# Reshaping a nanobody against a MafI family immunity protein

The target is a MafI family immunity protein from Actinacidiphila bryophytorum. The binder, a nanobody, is modelled against a mostly helical patch of its surface.

Target sequence: MRKMFEFLRRGDRLAARDRVARRLREANELLAPEHGYGAVAVDTYLVHYRLGEAFDCLVEISGDEEPPRFWSLLGDSLADLTAFPALGVPKAGNAEECRRRRHLSEG

Starting nanobody: EVQLVESGGGLVQAGGSLRLSCVASGITVRTSLIAWYRQPPGNERDWVATINGLVILYADSVKGRFTVSRDNAKNTLYLQMNSLEPEDTATYYCWDHKSDIWGQGTLVTVSS

A model of the two together, with the target as the first chain:
């Protein structure tokens, strides 16, 4: 009985991991082409499933003109990372900035 | 046909330094995504650092203490480990992303 609950939670964590990896990869593709070093860094973190670091990197390299979808993808990813801290905990400042930018971009 | 060979591991006291080598064949280190991982005794393999072109990334636990470099003429990747702590004790592996090939590993033991 206890093992079944832990097994189901492990499955939910893996699904969240895969969702976050896909969303962050898409967000990285939305960045302007001039973010070459940063974009490669994000892809490299994603190869290792270092999702917190990839998230942080995306926030830190983002500019003022990112489309609303960029912040929606990051916001949805942040929700999963908050629910499953084992996937990687973003820096508090970057999480706060993401929430602020998403709110401003969606109205 | 891809082969990675780690060396340079050993016993060192806390605060000490070691340099690990990863000699590659079948790939070109200059243009490959290659990573260092480590497996502490009785634990899972943990990411340490990756070089991908001009980008070099480190796990937070090793930032400022470990440095990755390469010698393209020798097709070799290095991991310089400074300020070693007992929790750095592990078998260290290099890994090539494209081929998914691992080296045999080299053991680092840090005594207190």
């Amino acid at each position: 009985m206890r093992k079944m609950f832990e097994f189901l939670r492990r499955g939910d964590r893996l699904a969240a991991r895969d969702r976050v990896a896909r969303r962050l990869r898409e967000a990285n593709e939305l960045l302007a082409p001039e973010h070459g070093y940063g974009a490669v860094a994000v892809d490299t973190y994603l190869v290792h499933y270092r999702l917190g670091e990839a998230f942080d990197c995306l926030v830190e390299i983002s500019g003022d003109e990112e489309p609303p979808r960029f912040w929606s993808l990051l916001g949805d990813s942040l929700a999963d990372l908050t629910a499953f801290p084992a996937l990687g905990v973003p820096k508090a400042g970057n999480a706060e900035e993401c929430r602020r930018r998403r709110h401003l971009s969606e109205g | 046909e891809v082969q990675l060979v780690e060396s340079g591991g050993g016993l060192v006291q806390a605060g000490g330094s070691l340099r690990l080598s990863c000699v590659a064949s079948g790939i070109t280190v200059r243009t490959s995504l290659i990573a260092w991982y480590r497996q502490p005794p009785g634990n899972e393999r943990d990411w340490v650092a990756t070089i991908n072109g001009l980008v070099i990334l480190y796990a937070d636990s090793v930032k400022g203490r470990f440095t990755v470099s390469r010698d393209n003429a020798k097709n070799t990747l290095y991991l310089q480990m400074n300020s070693l702590e007992p929790e750095d004790t592990a078998t260290y592996y290099c890994w090539d992303h494209k081929s998914d090939i691992w080296g045999q590993g080299t053991l680092v033991t840090v005594s207190s």

The site comprises target Tyr37, Val40, Ala41, Thr44, Tyr45, Val47 and His48, all helical, and target Arg50 in a loop. Residues not marked as the target's belong to the nanobody, which is numbered sequentially rather than by an antibody scheme.

Nothing here is measured: the structures are predicted, and each outcome comes from comparing computed interfaces. Every mutant is built on and compared with the current lead, the best design so far.

## 1. Thr50 to Ser, Leu54 to Ile

In CDR2, Thr50 rests against target Thr44 and His48 and hydrogen-bonds to the histidine, while Leu54 grazes target Tyr37. What should we expect from Ser and Ile in their places?

Result: Binding is likely improved, and this mutant becomes the current lead. Ser50 gives up the packing but keeps the hydrogen bond, Ile54 settles against target Tyr37, and Asn52 gains contact with target Val40. CDR2 may sit more comfortably, though neither substitution can be credited alone.

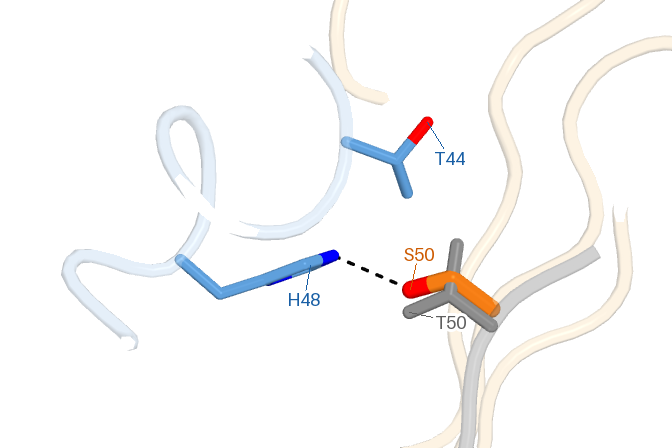
Thr50 to Ser beside target Thr44 and His48, with the old side chain gray, the new one orange and target residues blue. Only one of the repeated predictions is pictured each time, with dashes for its possible hydrogen bonds; a bond that most other predictions lack is treated as absent in the text.

## 2. Leu33 to Pro, Ala35 to Pro

In CDR1, Leu33 leans on target Val47 and Ala35 just reaches target His48. Are two prolines bad news for binding?

Result: Yes, the prediction is very bad news, with no reliable binding arrangement. Proline restricts the backbone and removes its amide hydrogen, which may distort this stretch.

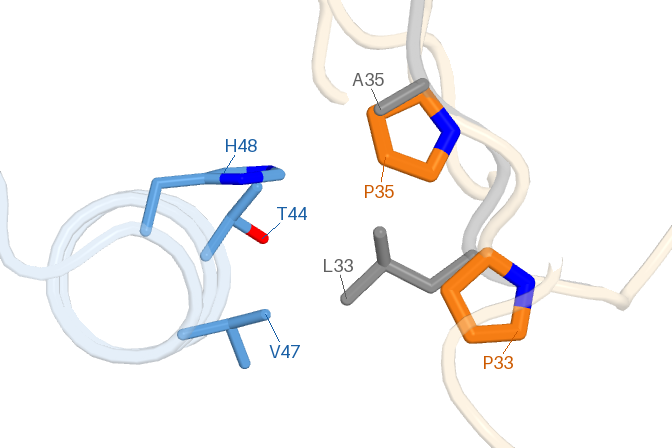
Leu33 to Pro and Ala35 to Pro, overlaid on the lead's pose near target Thr44, Val47 and His48.

## 3. Ser50 to Ala, Asn52 to Phe

Ser50 hydrogen-bonds to target His48. Asn52 does the same to target Thr44 and also contacts target Val40. Should this Ala and Phe pair be avoided?

Result: Yes, predicted binding drops sharply, and the nanobody cannot be placed with confidence. Neither new side chain can form those hydrogen bonds, a plausible cause.

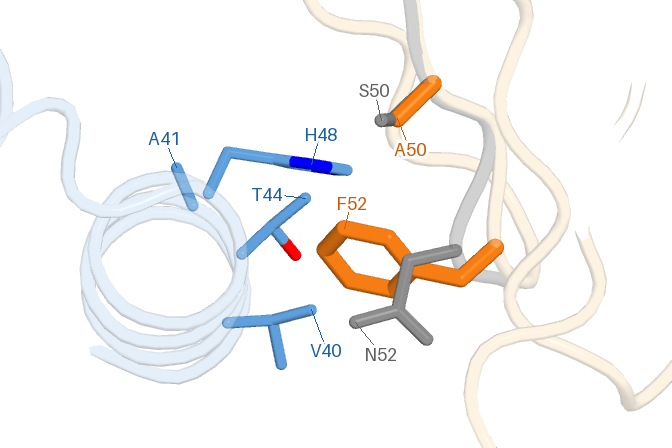
Ser50 to Ala and Asn52 to Phe, overlaid on the lead's pose near target Val40, Thr44 and His48.

## 4. Leu33 to Asn, Ile56 to Tyr

Leu33 makes a hydrophobic contact with target Val47, while Ile56 in CDR2 brushes target Tyr37. How should binding respond to Asn and Tyr?

Result: It is likely much impaired, and no convincing complex emerges. A polar amide may be a poor partner for valine, and the larger tyrosine could also interfere.

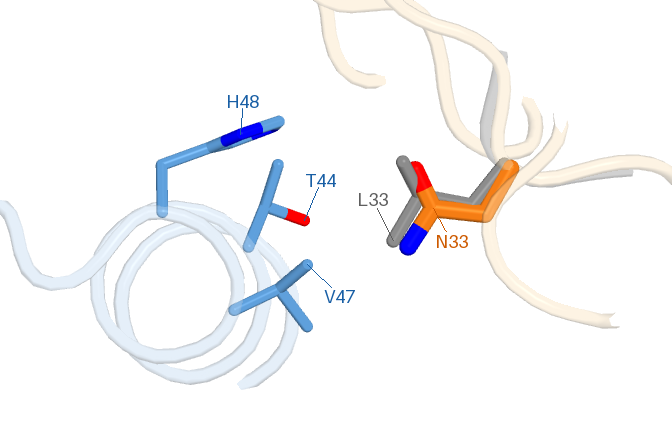
Leu33 to Asn, superimposed on the lead's pose beside target Thr44, Val47 and His48.

## 5. Ala35 to Lys, Val55 to Leu

Ala35 skims target His48, and Val55 in CDR2 nestles among target Tyr37, Val40 and Ala41. Is lengthening both side chains bad news?

Result: Yes, expected binding is far worse, and the docking is uncertain. Lysine may force charge into a tight space, or leucine may overfill valine's niche.

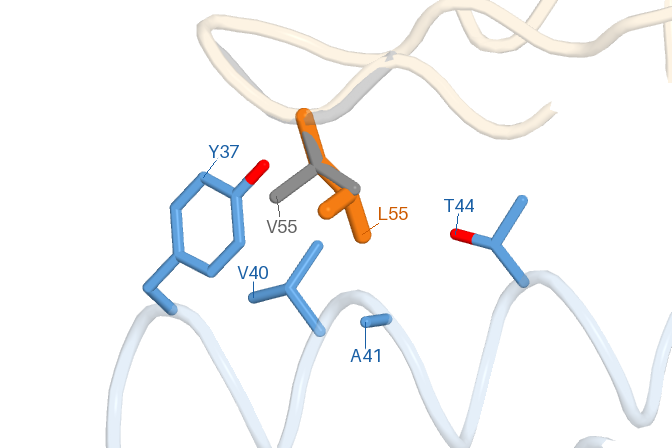
Val55 to Leu, overlaid on the lead's pose among target Tyr37, Val40, Ala41 and Thr44.

## 6. Ser50 to Tyr, Leu57 to Ser

Ser50 bonds to target His48, while Leu57 in CDR2 lies across target Ala41, Thr44 and Tyr45. Should we avoid enlarging the first and shrinking the second?

Result: Yes, modelled binding falls steeply, leaving no trustworthy pose. Tyrosine probably crowds the histidine, while serine offers little of leucine's nonpolar surface.

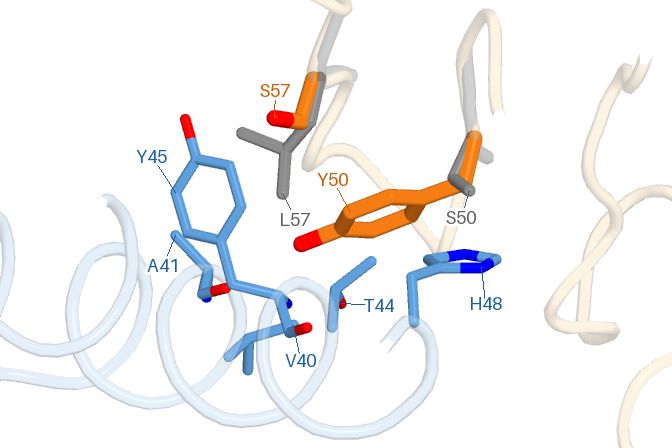
Ser50 to Tyr and Leu57 to Ser, placed on the lead's pose near target Ala41, Thr44, Tyr45 and His48.

## 7. Thr28 to Asp, Ala59 to Val

Neither Thr28 in CDR1 nor Ala59 in CDR2 touches the target consistently. What do we expect from Asp and Val here?

Result: Binding is likely improved, and both substitutions join the current lead. Asp28 still makes no lasting contact, Val59 lightly touches target Arg50, and Asp60 no longer lies close to target Glu53. Less repulsion between those acids may help, but the contacts do not reveal which substitution matters.

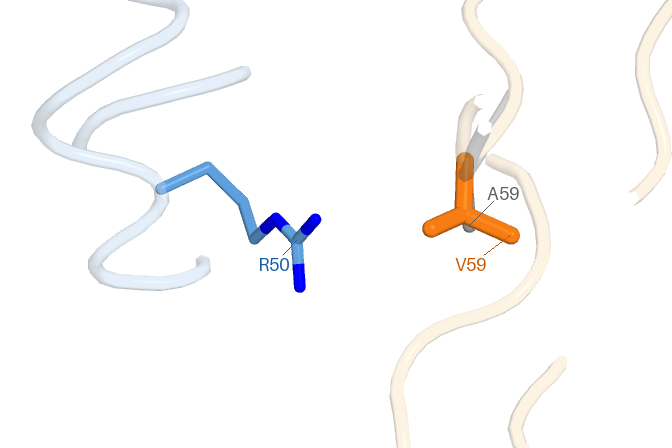
Ala59 to Val beside target Arg50.

## 8. Ser50 to Ala, Leu57 to Asn

Ser50 supplies a hydrogen bond to target His48, and Leu57 covers target Ala41, Thr44 and Tyr45. Is making the first nonpolar and the second polar bad news?

Result: Yes, predicted binding is far poorer, with no dependable placement. Alanine lacks the hydroxyl and asparagine the hydrophobic bulk, so both interactions may suffer.

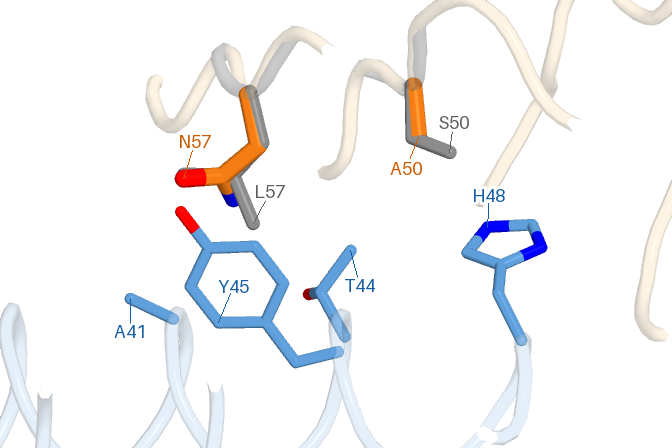
Ser50 to Ala and Leu57 to Asn, overlaid on the lead's pose near target Ala41, Thr44, Tyr45 and His48.

## 9. Ser50 to Tyr, Asn52 to Gly

Ser50 and Asn52 hydrogen-bond to target His48 and Thr44, respectively. How should a mutant with Tyr and Gly fare?

Result: Binding is likely severely impaired, and its geometry is unresolved. Tyrosine's hydroxyl probably reaches too far to stand in for serine's, and glycine has no side chain to replace the amide.

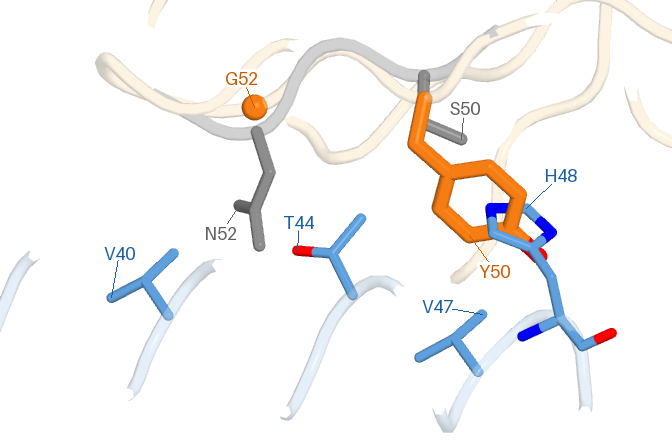
Ser50 to Tyr and Asn52 to Gly, superimposed on the lead's pose near target Val40, Thr44 and His48.

## 10. Ser50 to Phe, His97 to Asn

Ser50 engages target His48, and His97 in CDR3 presses on target Val47. Should Phe and Asn be avoided here?

Result: As a pair, yes: computed binding drops heavily, and no clear pose is found. Phenylalanine may obstruct the histidine it cannot hydrogen-bond to, while asparagine may fall short of the valine.

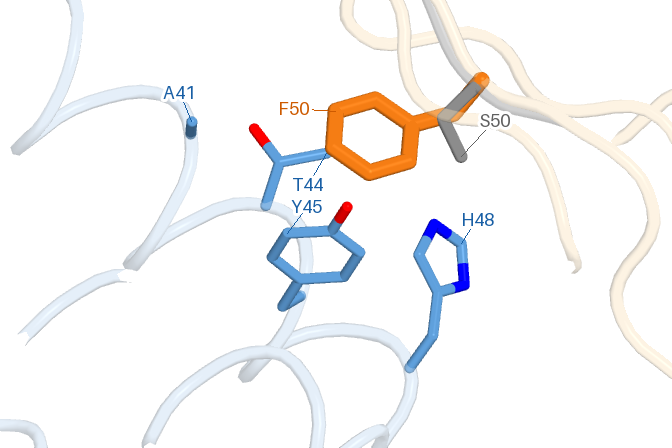
Ser50 to Phe, overlaid on the lead's pose beside target Thr44, Tyr45 and His48.

## 11. Leu33 to Tyr, Ser50 to His

Leu33 and Ser50 meet neighbouring target residues, Val47 and His48. Is putting a ring at each position bad news?

Result: Yes, expected binding is much weaker, without a credible complex. Both rings can hydrogen-bond, but they may be too bulky so near the helix.

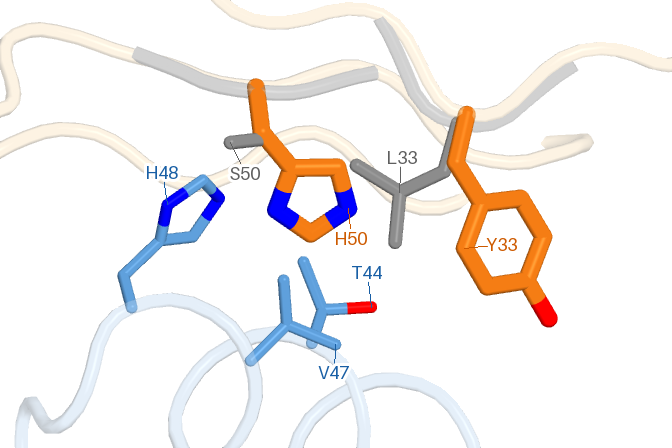
Leu33 to Tyr and Ser50 to His, placed on the lead's pose near target Thr44, Val47 and His48.

## 12. Leu33 to Ile, Ser50 to Thr

Leu33 sits against target Val47, and Ser50 bonds to target His48. What should follow from moving leucine's branch point and restoring the original threonine?

Result: Binding is likely impaired. Thr50 keeps the hydrogen bond and regains packing against target Thr44 and His48, but Ile33 has no stable contact. Losing touch with target Val47 may be the cost, though threonine could contribute too.

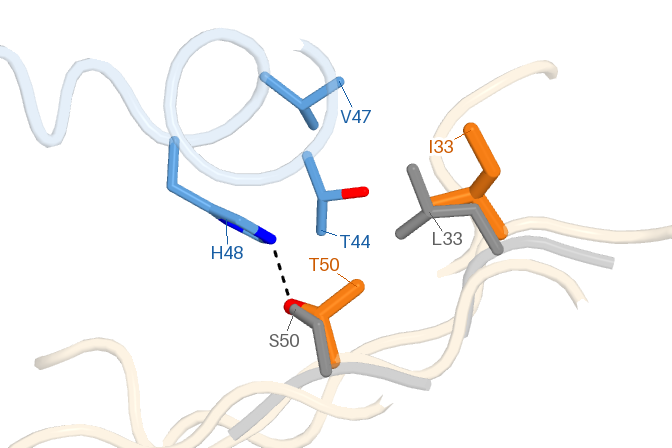
Leu33 to Ile and Ser50 to Thr beside target Thr44, Val47 and His48.

## 13. Asn52 to Glu, Leu57 to Ala

Asn52 hydrogen-bonds to target Thr44, which Leu57 also touches, along with target Ala41 and Tyr45. Are Glu and Ala bad news?

Result: Yes, predicted binding deteriorates greatly, and the nanobody's position is uncertain. Glutamate may bury a charge without a partner, while alanine probably leaves a gap.

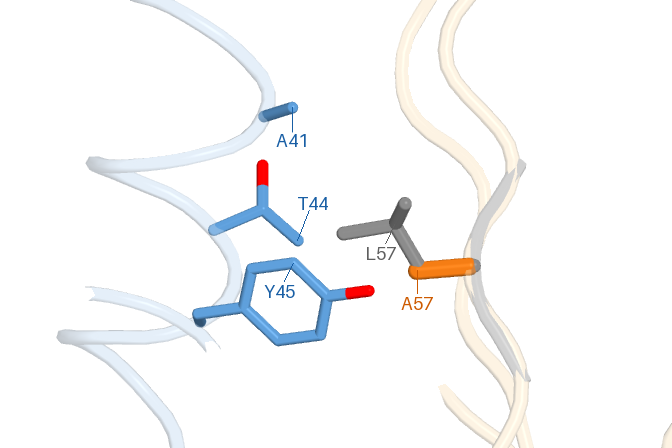
Leu57 to Ala, overlaid on the lead's pose beside target Ala41, Thr44 and Tyr45.

## 14. Leu33 to Thr, Ala35 to Ile

Leu33 contacts target Val47, and Ala35 lies at the edge of target His48. Should these two beta-branched replacements be avoided?

Result: Yes, modelled binding plunges, with no reliable docking. Threonine may be too short to reach the valine, and isoleucine too large for alanine's space.

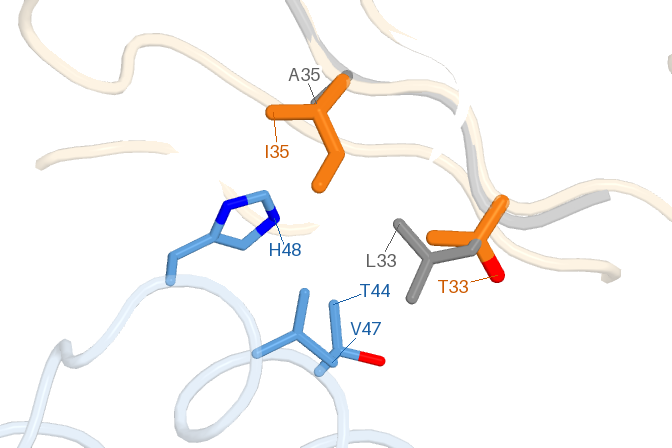
Leu33 to Thr and Ala35 to Ile, superimposed on the lead's pose near target Thr44, Val47 and His48.

## 15. Ser50 to Lys, Leu57 to Tyr

Ser50 bonds to target His48, and Leu57 spans target Ala41, Thr44 and Tyr45. What is the outlook with Lys and Tyr?

Result: Binding is likely far weaker, and no firm arrangement appears. The two larger side chains, one of them charged, may hold CDR2 away from the helix.

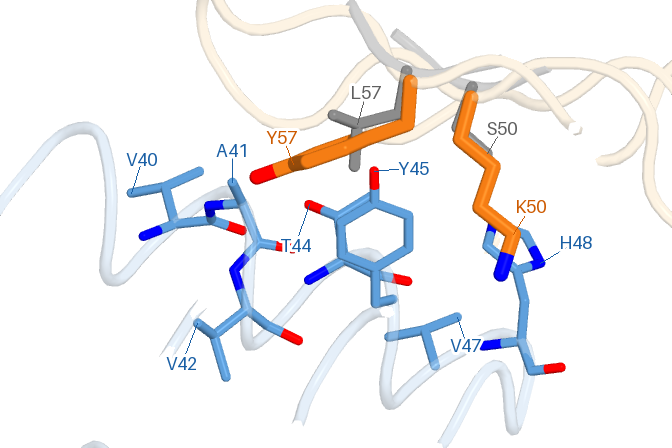
Ser50 to Lys and Leu57 to Tyr, overlaid on the lead's pose near target Ala41, Thr44, Tyr45 and His48.

## 16. Asn52 to Asp, Ile54 to Val

Asn52 rests on target Val40 and hydrogen-bonds to target Thr44, while Ile54 meets target Tyr37. Are Asp and Val bad news?

Result: Yes, the predicted loss is large. Val54 preserves the tyrosine contact, but Asp52 loses the hydrogen bond and only grazes both partners. This suggests that the spot favours a neutral amide, which can donate a hydrogen bond, over a similarly shaped carboxylate, although the substitutions are not tested separately.

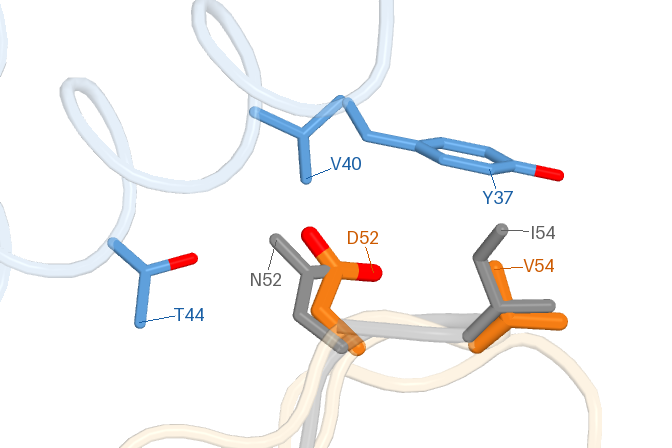
Asn52 to Asp and Ile54 to Val beside target Tyr37, Val40 and Thr44.

## 17. Ile54 to Ser, Leu57 to Phe

Ile54 lies against target Tyr37, and Leu57 against target Ala41, Thr44 and Tyr45. Should we avoid Ser and Phe here?

Result: Yes, expected binding drops sharply. Ser54 makes no steady contact, and Phe57 shifts to cover target Tyr37, Val40, Ala41 and Thr44, leaving target Tyr45. Asn52 and Val55 lose their packing with target Val40, and Val55 also with target Ala41. The ring seems to gain its contacts by displacing its neighbours.

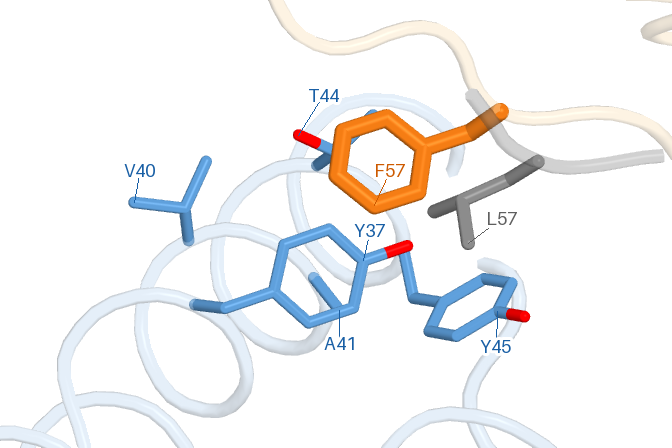
Leu57 to Phe among target Tyr37, Val40, Ala41, Thr44 and Tyr45.

## 18. Ile54 to Thr, Leu57 to Ser

Ile54 offers a nonpolar surface to target Tyr37, as Leu57 does to target Ala41, Thr44 and Tyr45. How should two small hydroxyl-bearing residues compare?

Result: Binding is likely much impaired. Thr54 merely brushes target Tyr37, and Ser57 retains only a faint contact with target Thr44. Losing leucine's broad coverage is a plausible explanation, since every mutant replacing it fares poorly.

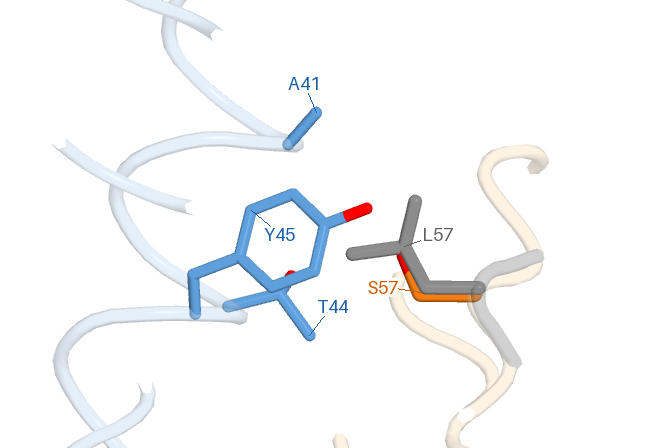
Leu57 to Ser beside target Ala41, Thr44 and Tyr45.

## 19. Ile54 to Asn, His97 to Gln

Ile54 leans on target Tyr37, and His97 on target Val47. Are two amides bad news?

Result: No, the prediction is good news, and this mutant becomes the current lead. Asn54 only skims target Tyr37, Gln97 maintains the valine contact, and Leu33 now also reaches target Thr44. Close packing at position 54 thus appears dispensable. The gain may reflect a better fit around Leu33, but cannot be assigned to either substitution.

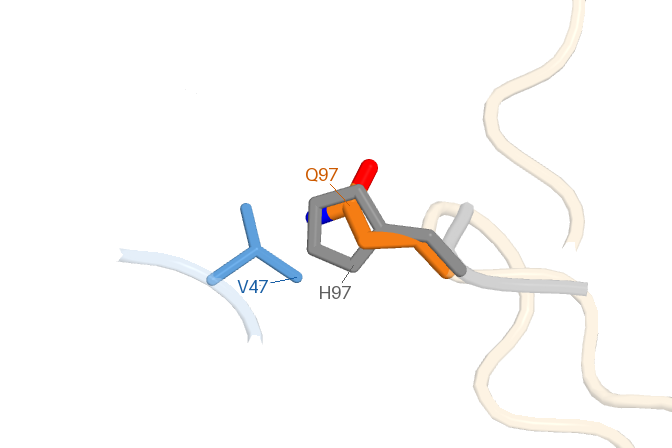
His97 to Gln beside target Val47.

## What this target wants from a binder

The best design is mutant 19, which carries Thr28 to Asp, Thr50 to Ser, Leu54 to Asn (by way of Ile), Ala59 to Val and His97 to Gln. Its interface is confidently modelled, and its predicted binding is far better than the starting nanobody's.

Final nanobody: EVQLVESGGGLVQAGGSLRLSCVASGIDVRTSLIAWYRQPPGNERDWVASINGNVILYVDSVKGRFTVSRDNAKNTLYLQMNSLEPEDTATYYCWDQKSDIWGQGTLVTVSS

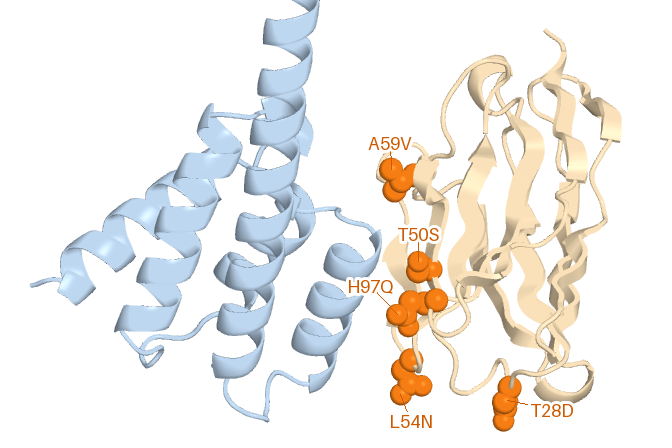
The whole final complex, with the target pale blue, the nanobody pale orange and side chains that differ from the start as orange spheres.

The predictions favour surrounding target His48 with aromatic packing and hydrogen bonds. The nanobody's framework Tyr37 and Trp47 provide both, Trp47 also reaches target Tyr45 and Arg50, and Trp95 covers target Val47 and His48. These three are never varied, so their importance is inferred from contacts alone. Alongside them, the favoured polar residues are a small hydroxyl-bearing Ser50 for target His48 and a neutral Asn52 for target Thr44.

Along the helix, the predictions prefer moderately sized aliphatic side chains: Leu33 against target Thr44 and Val47, Val55 among target Tyr37, Val40 and Ala41, and Leu57 across target Ala41, Thr44 and Tyr45. There is more freedom at positions 28, 54 and 59, and at 97, where glutamine preserves the packing.

Because the substitutions come in pairs, each individual preference is an inference. Taken together, the predictions argue against proline or added bulk at 33 and 35, shorter or polar residues at 33, enlarging position 50 or removing its hydroxyl, replacing the amide at 52, and making position 57 small, polar or aromatic.